The binder covered a mostly helical face of a putative pre-16S rRNA nuclease from Anaerofustis. Small and nonpolar side chains lay in the middle of this surface, with charged residues, loops and a short stretch of strand around them. The binder was a 76-residue miniprotein of three helices. Every structure and binding outcome described here was predicted by computation, and none was measured.

Target sequence: MKKRILALDYGDSRIGVAVSDALHITAQGICVIKRTKNIEEDIEKIKKYIKEYDTGLVILGHPLNLSGERGTRALVTEEFCDILKEKIDIPVELWDERLSTKEAERALEAGGVNWRKKREVIDMMAAQIILSSYLDYNNNLGGF

Starting binder: DEEEEEEAAAARISRFFKERFRRNPARAIILARAFIAVLRRLAAEDPERRREYERIYEALSELLREMLRERRRRRQ

Each round mutated the parent sequence, meaning the best design so far, and was compared with it. Mutated residues always belong to the binder.

Round 1 changed Leu39 to Tyr in the second helix, and the predicted affinity was compromised. The leucine had made no steady contact, whereas the tyrosine reached the target's Leu108 and Val113. However, binder Ile30 and Ala34 lost packing against target Ile129, suggesting that the larger ring disturbed the seating of the helix.

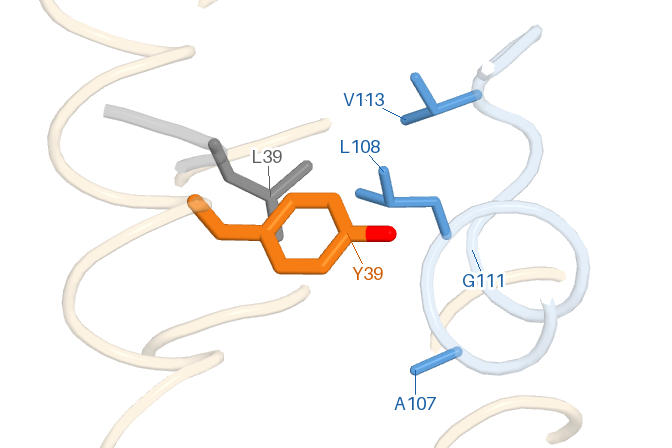
Leu39 to Tyr near target Leu108 and Val113, with the old side chain gray, the new one orange and target residues blue. In every panel, a dashed line is a polar contact in that particular model; the description keeps to bonds found in a majority of the models.

In round 2, the variant Arg49 to Gln was predicted to preserve affinity. This loop arginine had only grazed the target's Gly112, and the glutamine found no lasting partner, so there was apparently little to lose. The parent sequence was retained.

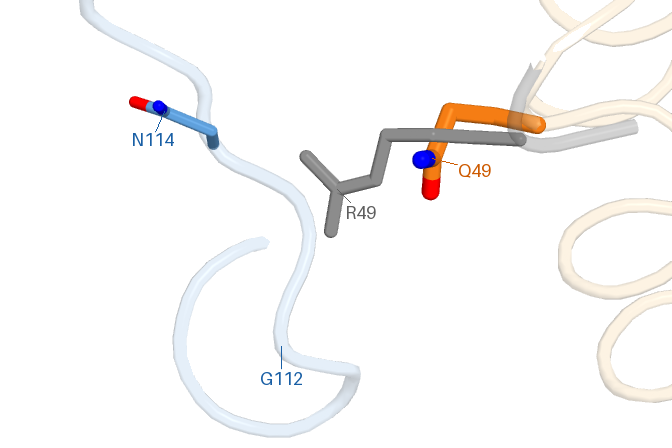
Arg49 to Gln, with target Gly112 and Asn114.

Round 3 combined Arg27 to Leu, Ala37 to Thr and Arg49 to Tyr, for which weaker binding was computed. Arg27, in the second helix, had formed salt bridges with the target's Glu97 and Glu103, which leucine could not replace. Thr37 and Tyr49 remained marginal to the interface. The lost charge pairing was the likeliest cause, though it was not tested alone.

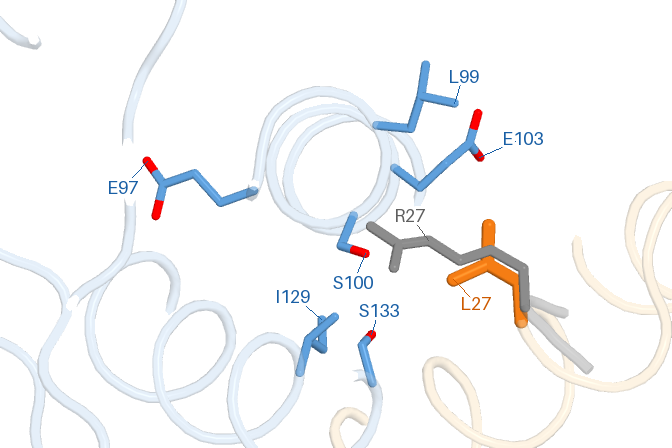
Arg27 to Leu, with target Glu97, Ser100 and Glu103.

With Ile13 to Asn in round 4, the modelled hold on the target was essentially unchanged. The isoleucine, in the first helix, had packed against target Ala110 and Gly111, which the asparagine merely brushed. Binder Phe35 and Leu39 meanwhile gained contact with target Trp115, perhaps in compensation. The mutation was not kept.

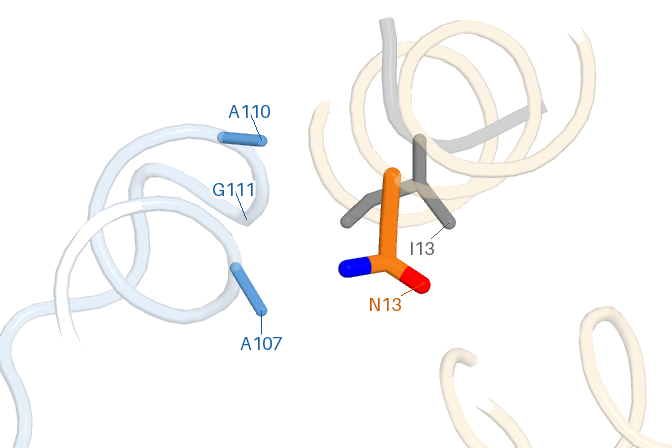
Ile13 to Asn, with target Ala107, Ala110 and Gly111.

Round 5 introduced Arg20 to Asp, Tyr53 to Glu and Ile56 to His, and predicted affinity fell. Removing Arg20 ended a like-charge approach to the target's Arg106, but none of the new residues made a steady contact. Light third-helix contacts with target Gly111, Val113 and Lys118 vanished, as did hydrogen bonds from binder Arg12 and Arg41 to the target backbone. Any relief of repulsion was seemingly outweighed.

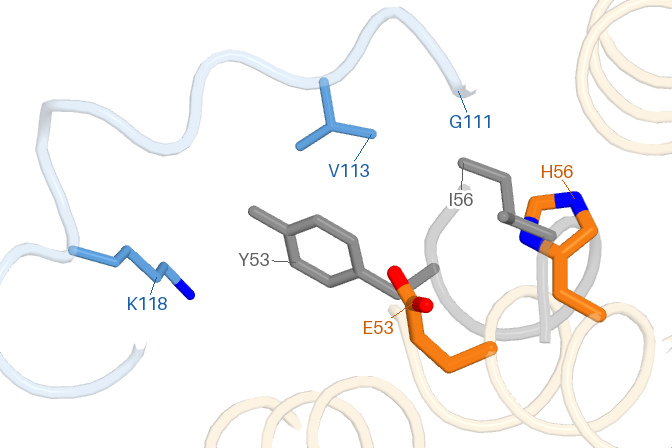
Tyr53 to Glu and Ile56 to His, with target Gly111, Val113 and Lys118.

Round 6 tested Arg33 to Gln, which was predicted to enhance affinity. Both side chains sat at the edge of the second helix's binding face, scarcely reaching target Gln128, so their own contacts did not explain the gain. Binder Leu31 picked up packing on target Ala107, and Phe35 on target Val113, possibly reflecting a better-seated helix. This variant became the parent sequence.

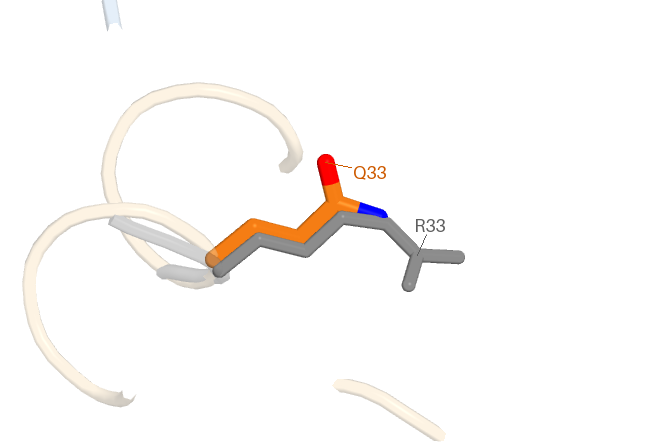
Arg33 to Gln, with no target residue near enough to be drawn.

For Phe35 to Trp, Ala37 to Val and Arg71 to Lys in round 7, computed binding was far weaker. Phe35 had occupied a nonpolar patch formed by target Ala107, Leu108, Val113 and Met125. Tryptophan kept these contacts and added a hydrogen bond to the Ala107 backbone, but binder Ala34 and Leu42 lost packing, hinting at crowding. Val37 added little, and Lys71 failed to maintain the arginine's salt bridge with target Asp136.

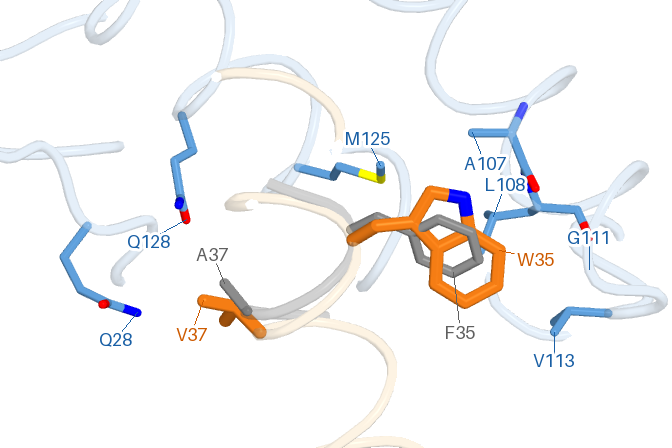
Phe35 to Trp and Ala37 to Val, with target Ala107, Leu108, Met125 and Gln128.

With Ile56 to Phe in round 8, the binder's predicted hold loosened. The isoleucine had barely reached the target, while the ring packed on its Val113 and Trp115. In exchange, binder Phe35 lost target Val113 and Leu42 lost target Lys118. The new contacts may have displaced more useful ones.

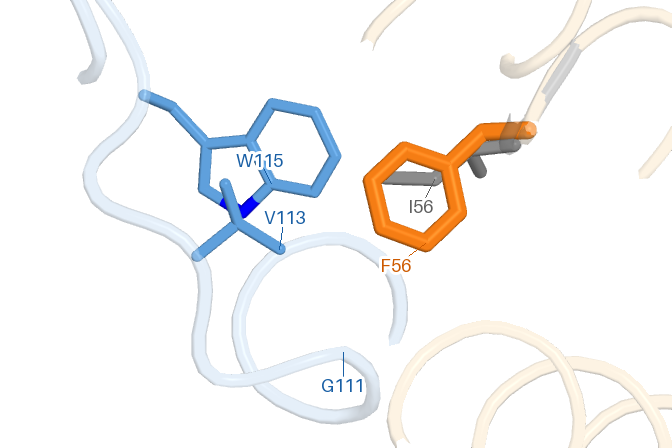
Ile56 to Phe, with target Gly111, Val113 and Trp115.

Round 9 brought together Ala26 to Phe, Ala34 to Gly and Arg41 to Gln, all in the second helix, and predicted affinity was compromised. The methyl group of Ala34 had nestled against target Met125, Gln128 and Ile129. Glycine gave up that packing and also tends to destabilize helices. Gln41 still touched target Met124 but lost the hydrogen bond to the Gly29 backbone, and Phe26 gained no real contact.

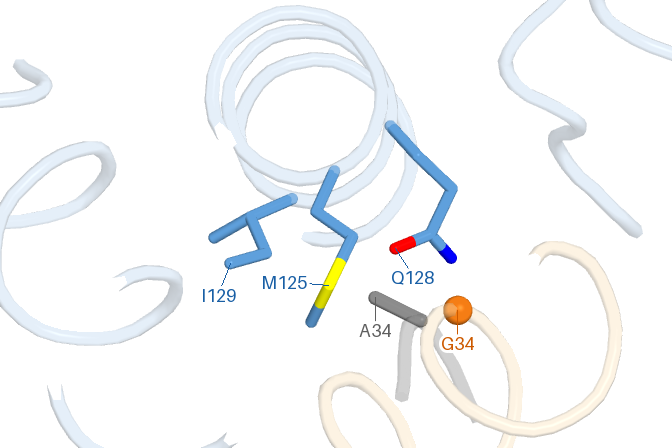
Ala34 to Gly, with target Met125, Gln128 and Ile129.

The round 10 variant, Ala9 to Tyr, Leu31 to Asn and Arg41 to Ile, was predicted to lower affinity severely. No reliable bound arrangement emerged, so new contacts could not be read. In the parent, Ala9 lay beside target Ala110, Leu31 packed on target Glu103 and Ala107, and Arg41 bonded to the target backbone. Placing a polar amide at the packed position 31 was one plausible liability.

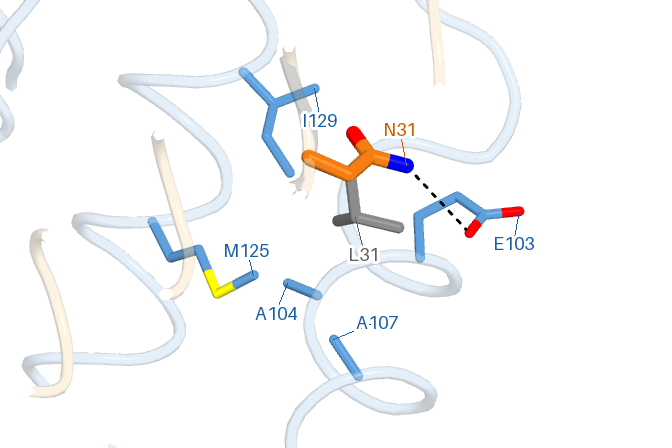
Leu31 to Asn, with target Glu103, Ala107 and Ile129.

Round 11 made Phe16 to Ala, Arg27 to Gly and Ala37 to Val, and computed binding weakened. The binder also shifted on the target. Ala16 could not cover target Arg106, Ala107 and Ala110 as the ring had, and Gly27 gave up the salt bridges to Glu97 and Glu103. Val37 now packed on target Gln28 and Gln128, evidently too little to compensate.

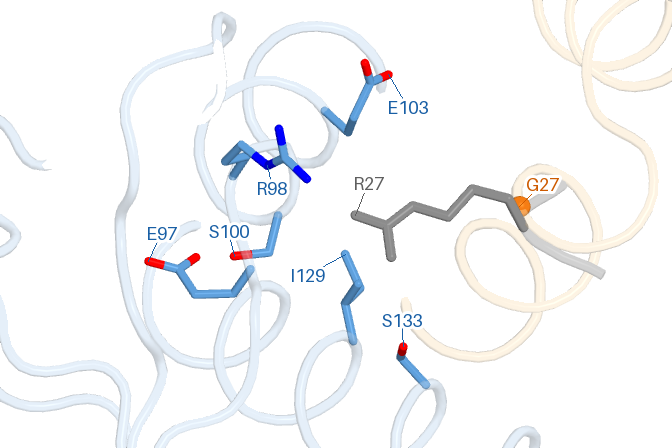
Arg27 to Gly, with target Glu97, Arg98 and Glu103.

With Arg12 to Glu, Phe16 to Tyr and Ala34 to Leu in round 12, the predicted hold loosened greatly, and the binder could not be placed with confidence. Glutamate could not donate the hydrogen bond that Arg12 had made to the target's Ala110 backbone, and leucine may have overfilled the space around Ala34. Tyrosine was the most conservative change, but the effects could not be separated.

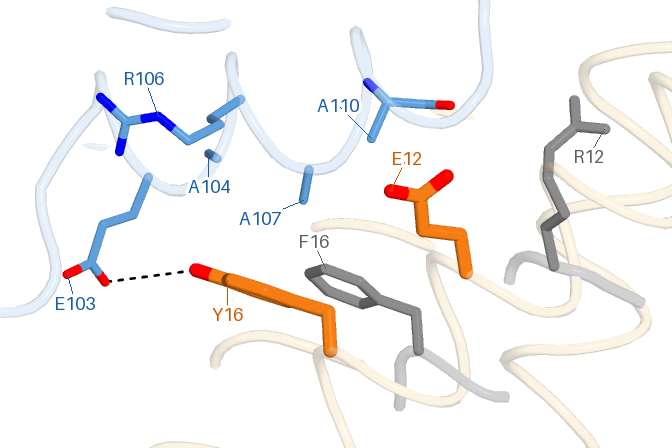
Phe16 to Tyr and Arg12 to Glu, with target Arg106, Ala107 and Ala110.

Round 13 combined Phe16 to Tyr, Ala26 to Arg and Arg71 to Tyr, and predicted affinity improved. Tyr16 kept the ring's packing, making it an unlikely sole cause of the previous collapse. Arg26 took over the salt bridge to target Asp136 from position 71, and both Arg26 and Tyr71 packed on target Phe144. Binder Arg20 also paired with target Glu103 and no longer crowded Arg106. The credit belonged to the set, which was carried forward as the parent sequence.

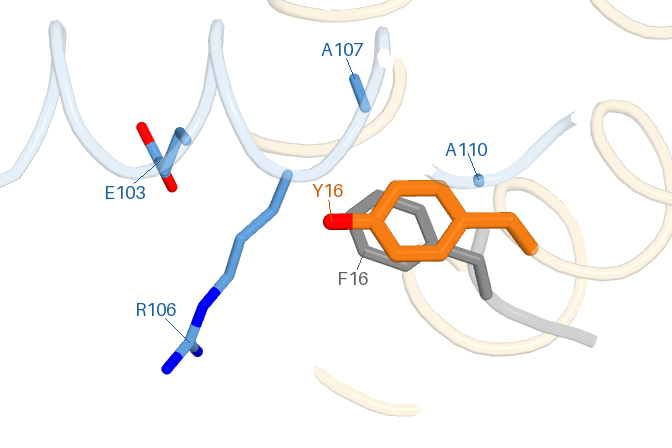
Phe16 to Tyr, with target Glu103, Arg106, Ala107 and Ala110.

In round 14, Ala34 to Asp, Arg49 to Leu and Glu52 to Asp were together predicted to lower affinity sharply. Asp34 hydrogen-bonded to target Gln128 and Ser132, and Asp52 formed a salt bridge with target Arg116. Leu49 packed on that arginine but lost a bond to the Asn114 backbone, while binder Ile30 came away from target Ile129 and Ser132. Burying a carboxylate at position 34 may have cost more than its bonds repaid.

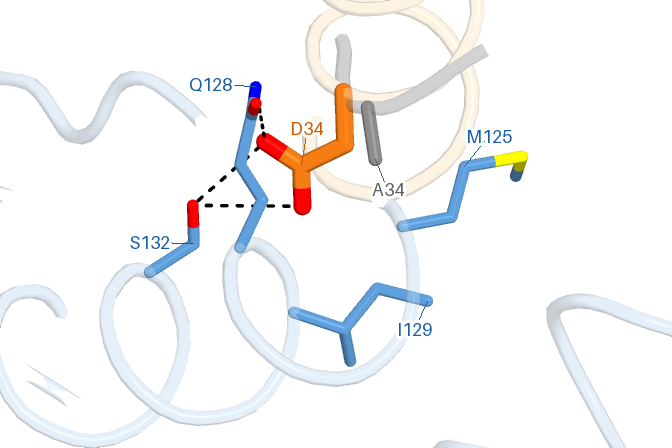
Ala34 to Asp, with target Met125, Gln128, Ile129 and Ser132.

For Val38 to Ile, Glu52 to Met and Arg72 to Leu in round 15, computed binding was about the same. Ile38 added target Met124 to the valine's packing on Val121 and Met125, and Met52 settled against target Val113. Leu72 made no steady contact, and binder Ile29 and Leu68 lost target Phe144. Gains and losses seemed to cancel, and the parent sequence stood.

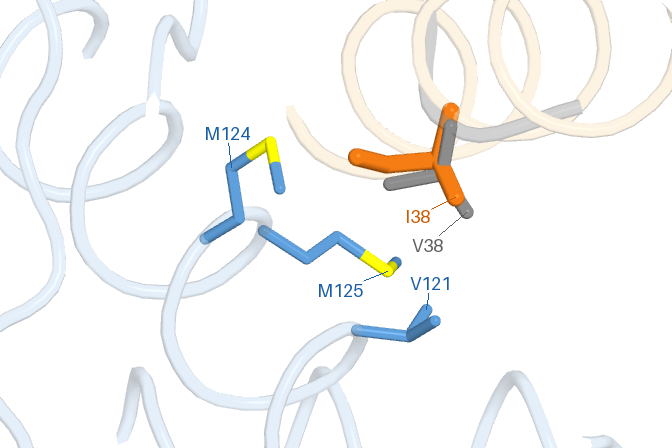
Val38 to Ile, with target Val121, Met124 and Met125.

With Leu39 to Phe, Leu42 to Val and Glu52 to Leu in round 16, the modelled hold slackened. Phe39 added target Leu108 to its contact with Trp115, and Leu52 packed on target Val113. However, the shorter Val42 no longer reached Trp115, and binder Phe35 lost it too. As in round 1, a ring at position 39 accompanied lost packing nearby.

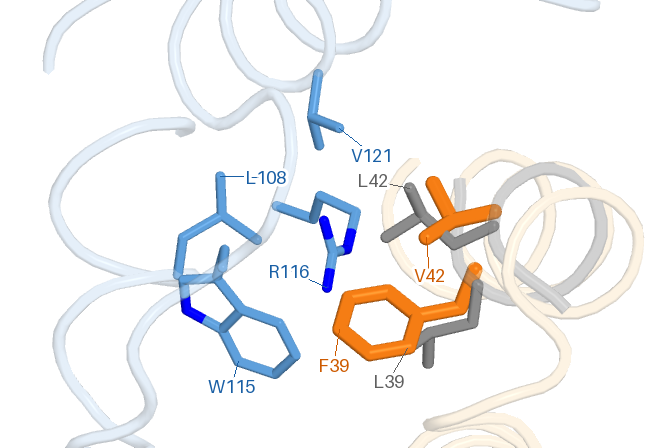
Leu39 to Phe and Leu42 to Val, with target Leu108, Trp115 and Val121.

Round 17 introduced Ala37 to Asn, Leu60 to Gln and Leu68 to Ile, and predicted affinity rose. Alanine had hardly touched target Gln28 and Gln128, whereas asparagine hydrogen-bonded to both and to the Gly29 backbone. Its amide, both donor and acceptor, seemed to suit this polar site in a way that threonine and valine had not. Neither Gln60 nor Ile68 made steady contact, and position 68 lost target Phe144. Asn37 was thus the probable contributor, though never isolated, and all three mutations entered the parent sequence.

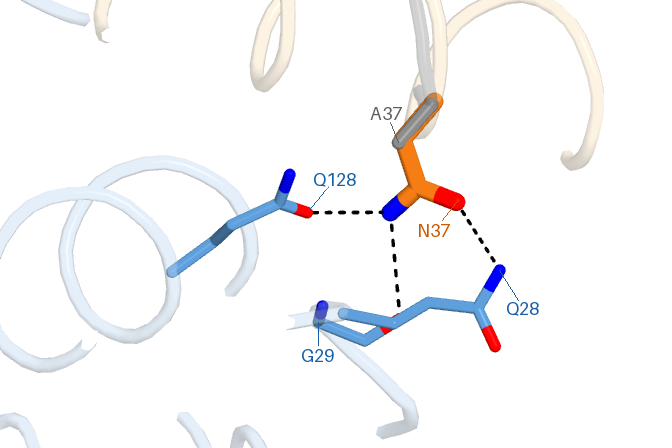
Ala37 to Asn, with target Gln28, Gly29 and Gln128.

The round 18 variant, Ile13 to Phe, Phe35 to Leu and Arg49 to Gln, was predicted to reduce affinity. Phe13 traded target Ala110 for Val113. Leu35 only skimmed the patch of target Ala107, Leu108, Trp115 and Met125 that the ring had filled, probably an important loss. Gln49 had been tolerated in round 2, but here it removed contacts that the arginine had since formed with target Asn114 and Arg116.

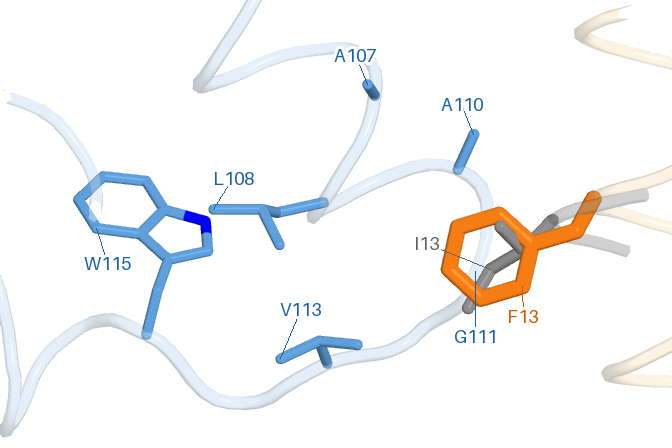
Ile13 to Phe, with target Ala110, Gly111 and Val113.

For Ile29 to Val in round 19, computed binding was effectively unaltered. Both residues packed from the second helix onto target Phe144, so the extra carbon appeared dispensable. The mutation was not adopted.

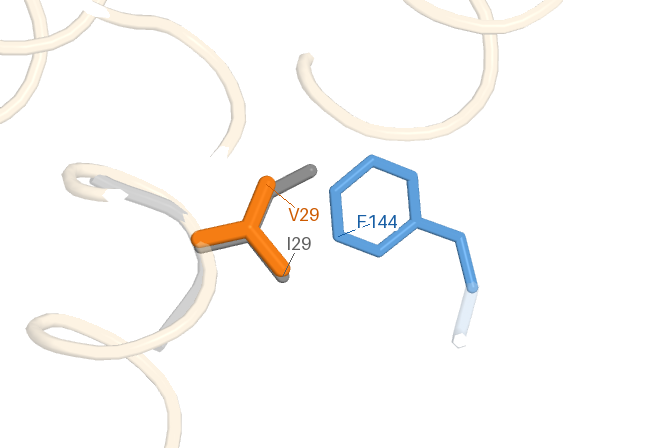
Ile29 to Val, with target Phe144.

The best design overall was the round 17 variant, predicted to bind far better than the starting sequence and with a confidently modelled interface. It carried Phe16 to Tyr, Ala26 to Arg, Arg33 to Gln, Ala37 to Asn, Leu60 to Gln, Leu68 to Ile and Arg71 to Tyr.

Final binder: DEEEEEEAAAARISRYFKERFRRNPRRAIILAQAFINVLRRLAAEDPERRREYERIYEAQSELLREMIREYRRRRQ

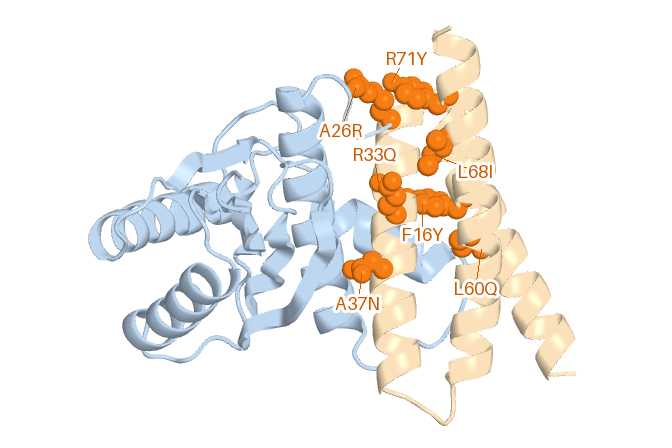
The final complex, with the target pale blue, the binder pale orange and side chains that differ from the start as orange spheres.

For this target, the predictions favored a closely fitted, nonpolar second helix. Binder Ile30, Leu31, Ala34, Phe35, Val38, Leu39 and Leu42 carried the packing over a surface that included the target's Leu108, Trp115, Val121, Met125 and Ile129. Alanine appeared best suited to position 34 and phenylalanine to position 35, while the first helix contributed an aromatic ring at position 16 over target Arg106, Ala107 and Ala110.

Around this core, they favored matched polar partners: arginines at binder positions 20 and 27 for the target's Glu103 and Glu97, arginine at 26 for Asp136, and asparagine at 37 for Gln28 and Gln128. Binder Arg12 and Arg41 bonded to the target backbone, and glutamine was preferred to arginine at 33. Positions 13 and 29 tolerated some change.

The predictions argued against aromatic rings at 39 or 56, resizing or charging position 34, resizing 35, making 31 polar and removing the charge at 27, although much of this evidence came from combined mutations. Added contacts often brought no predicted benefit when existing packing was lost along the way.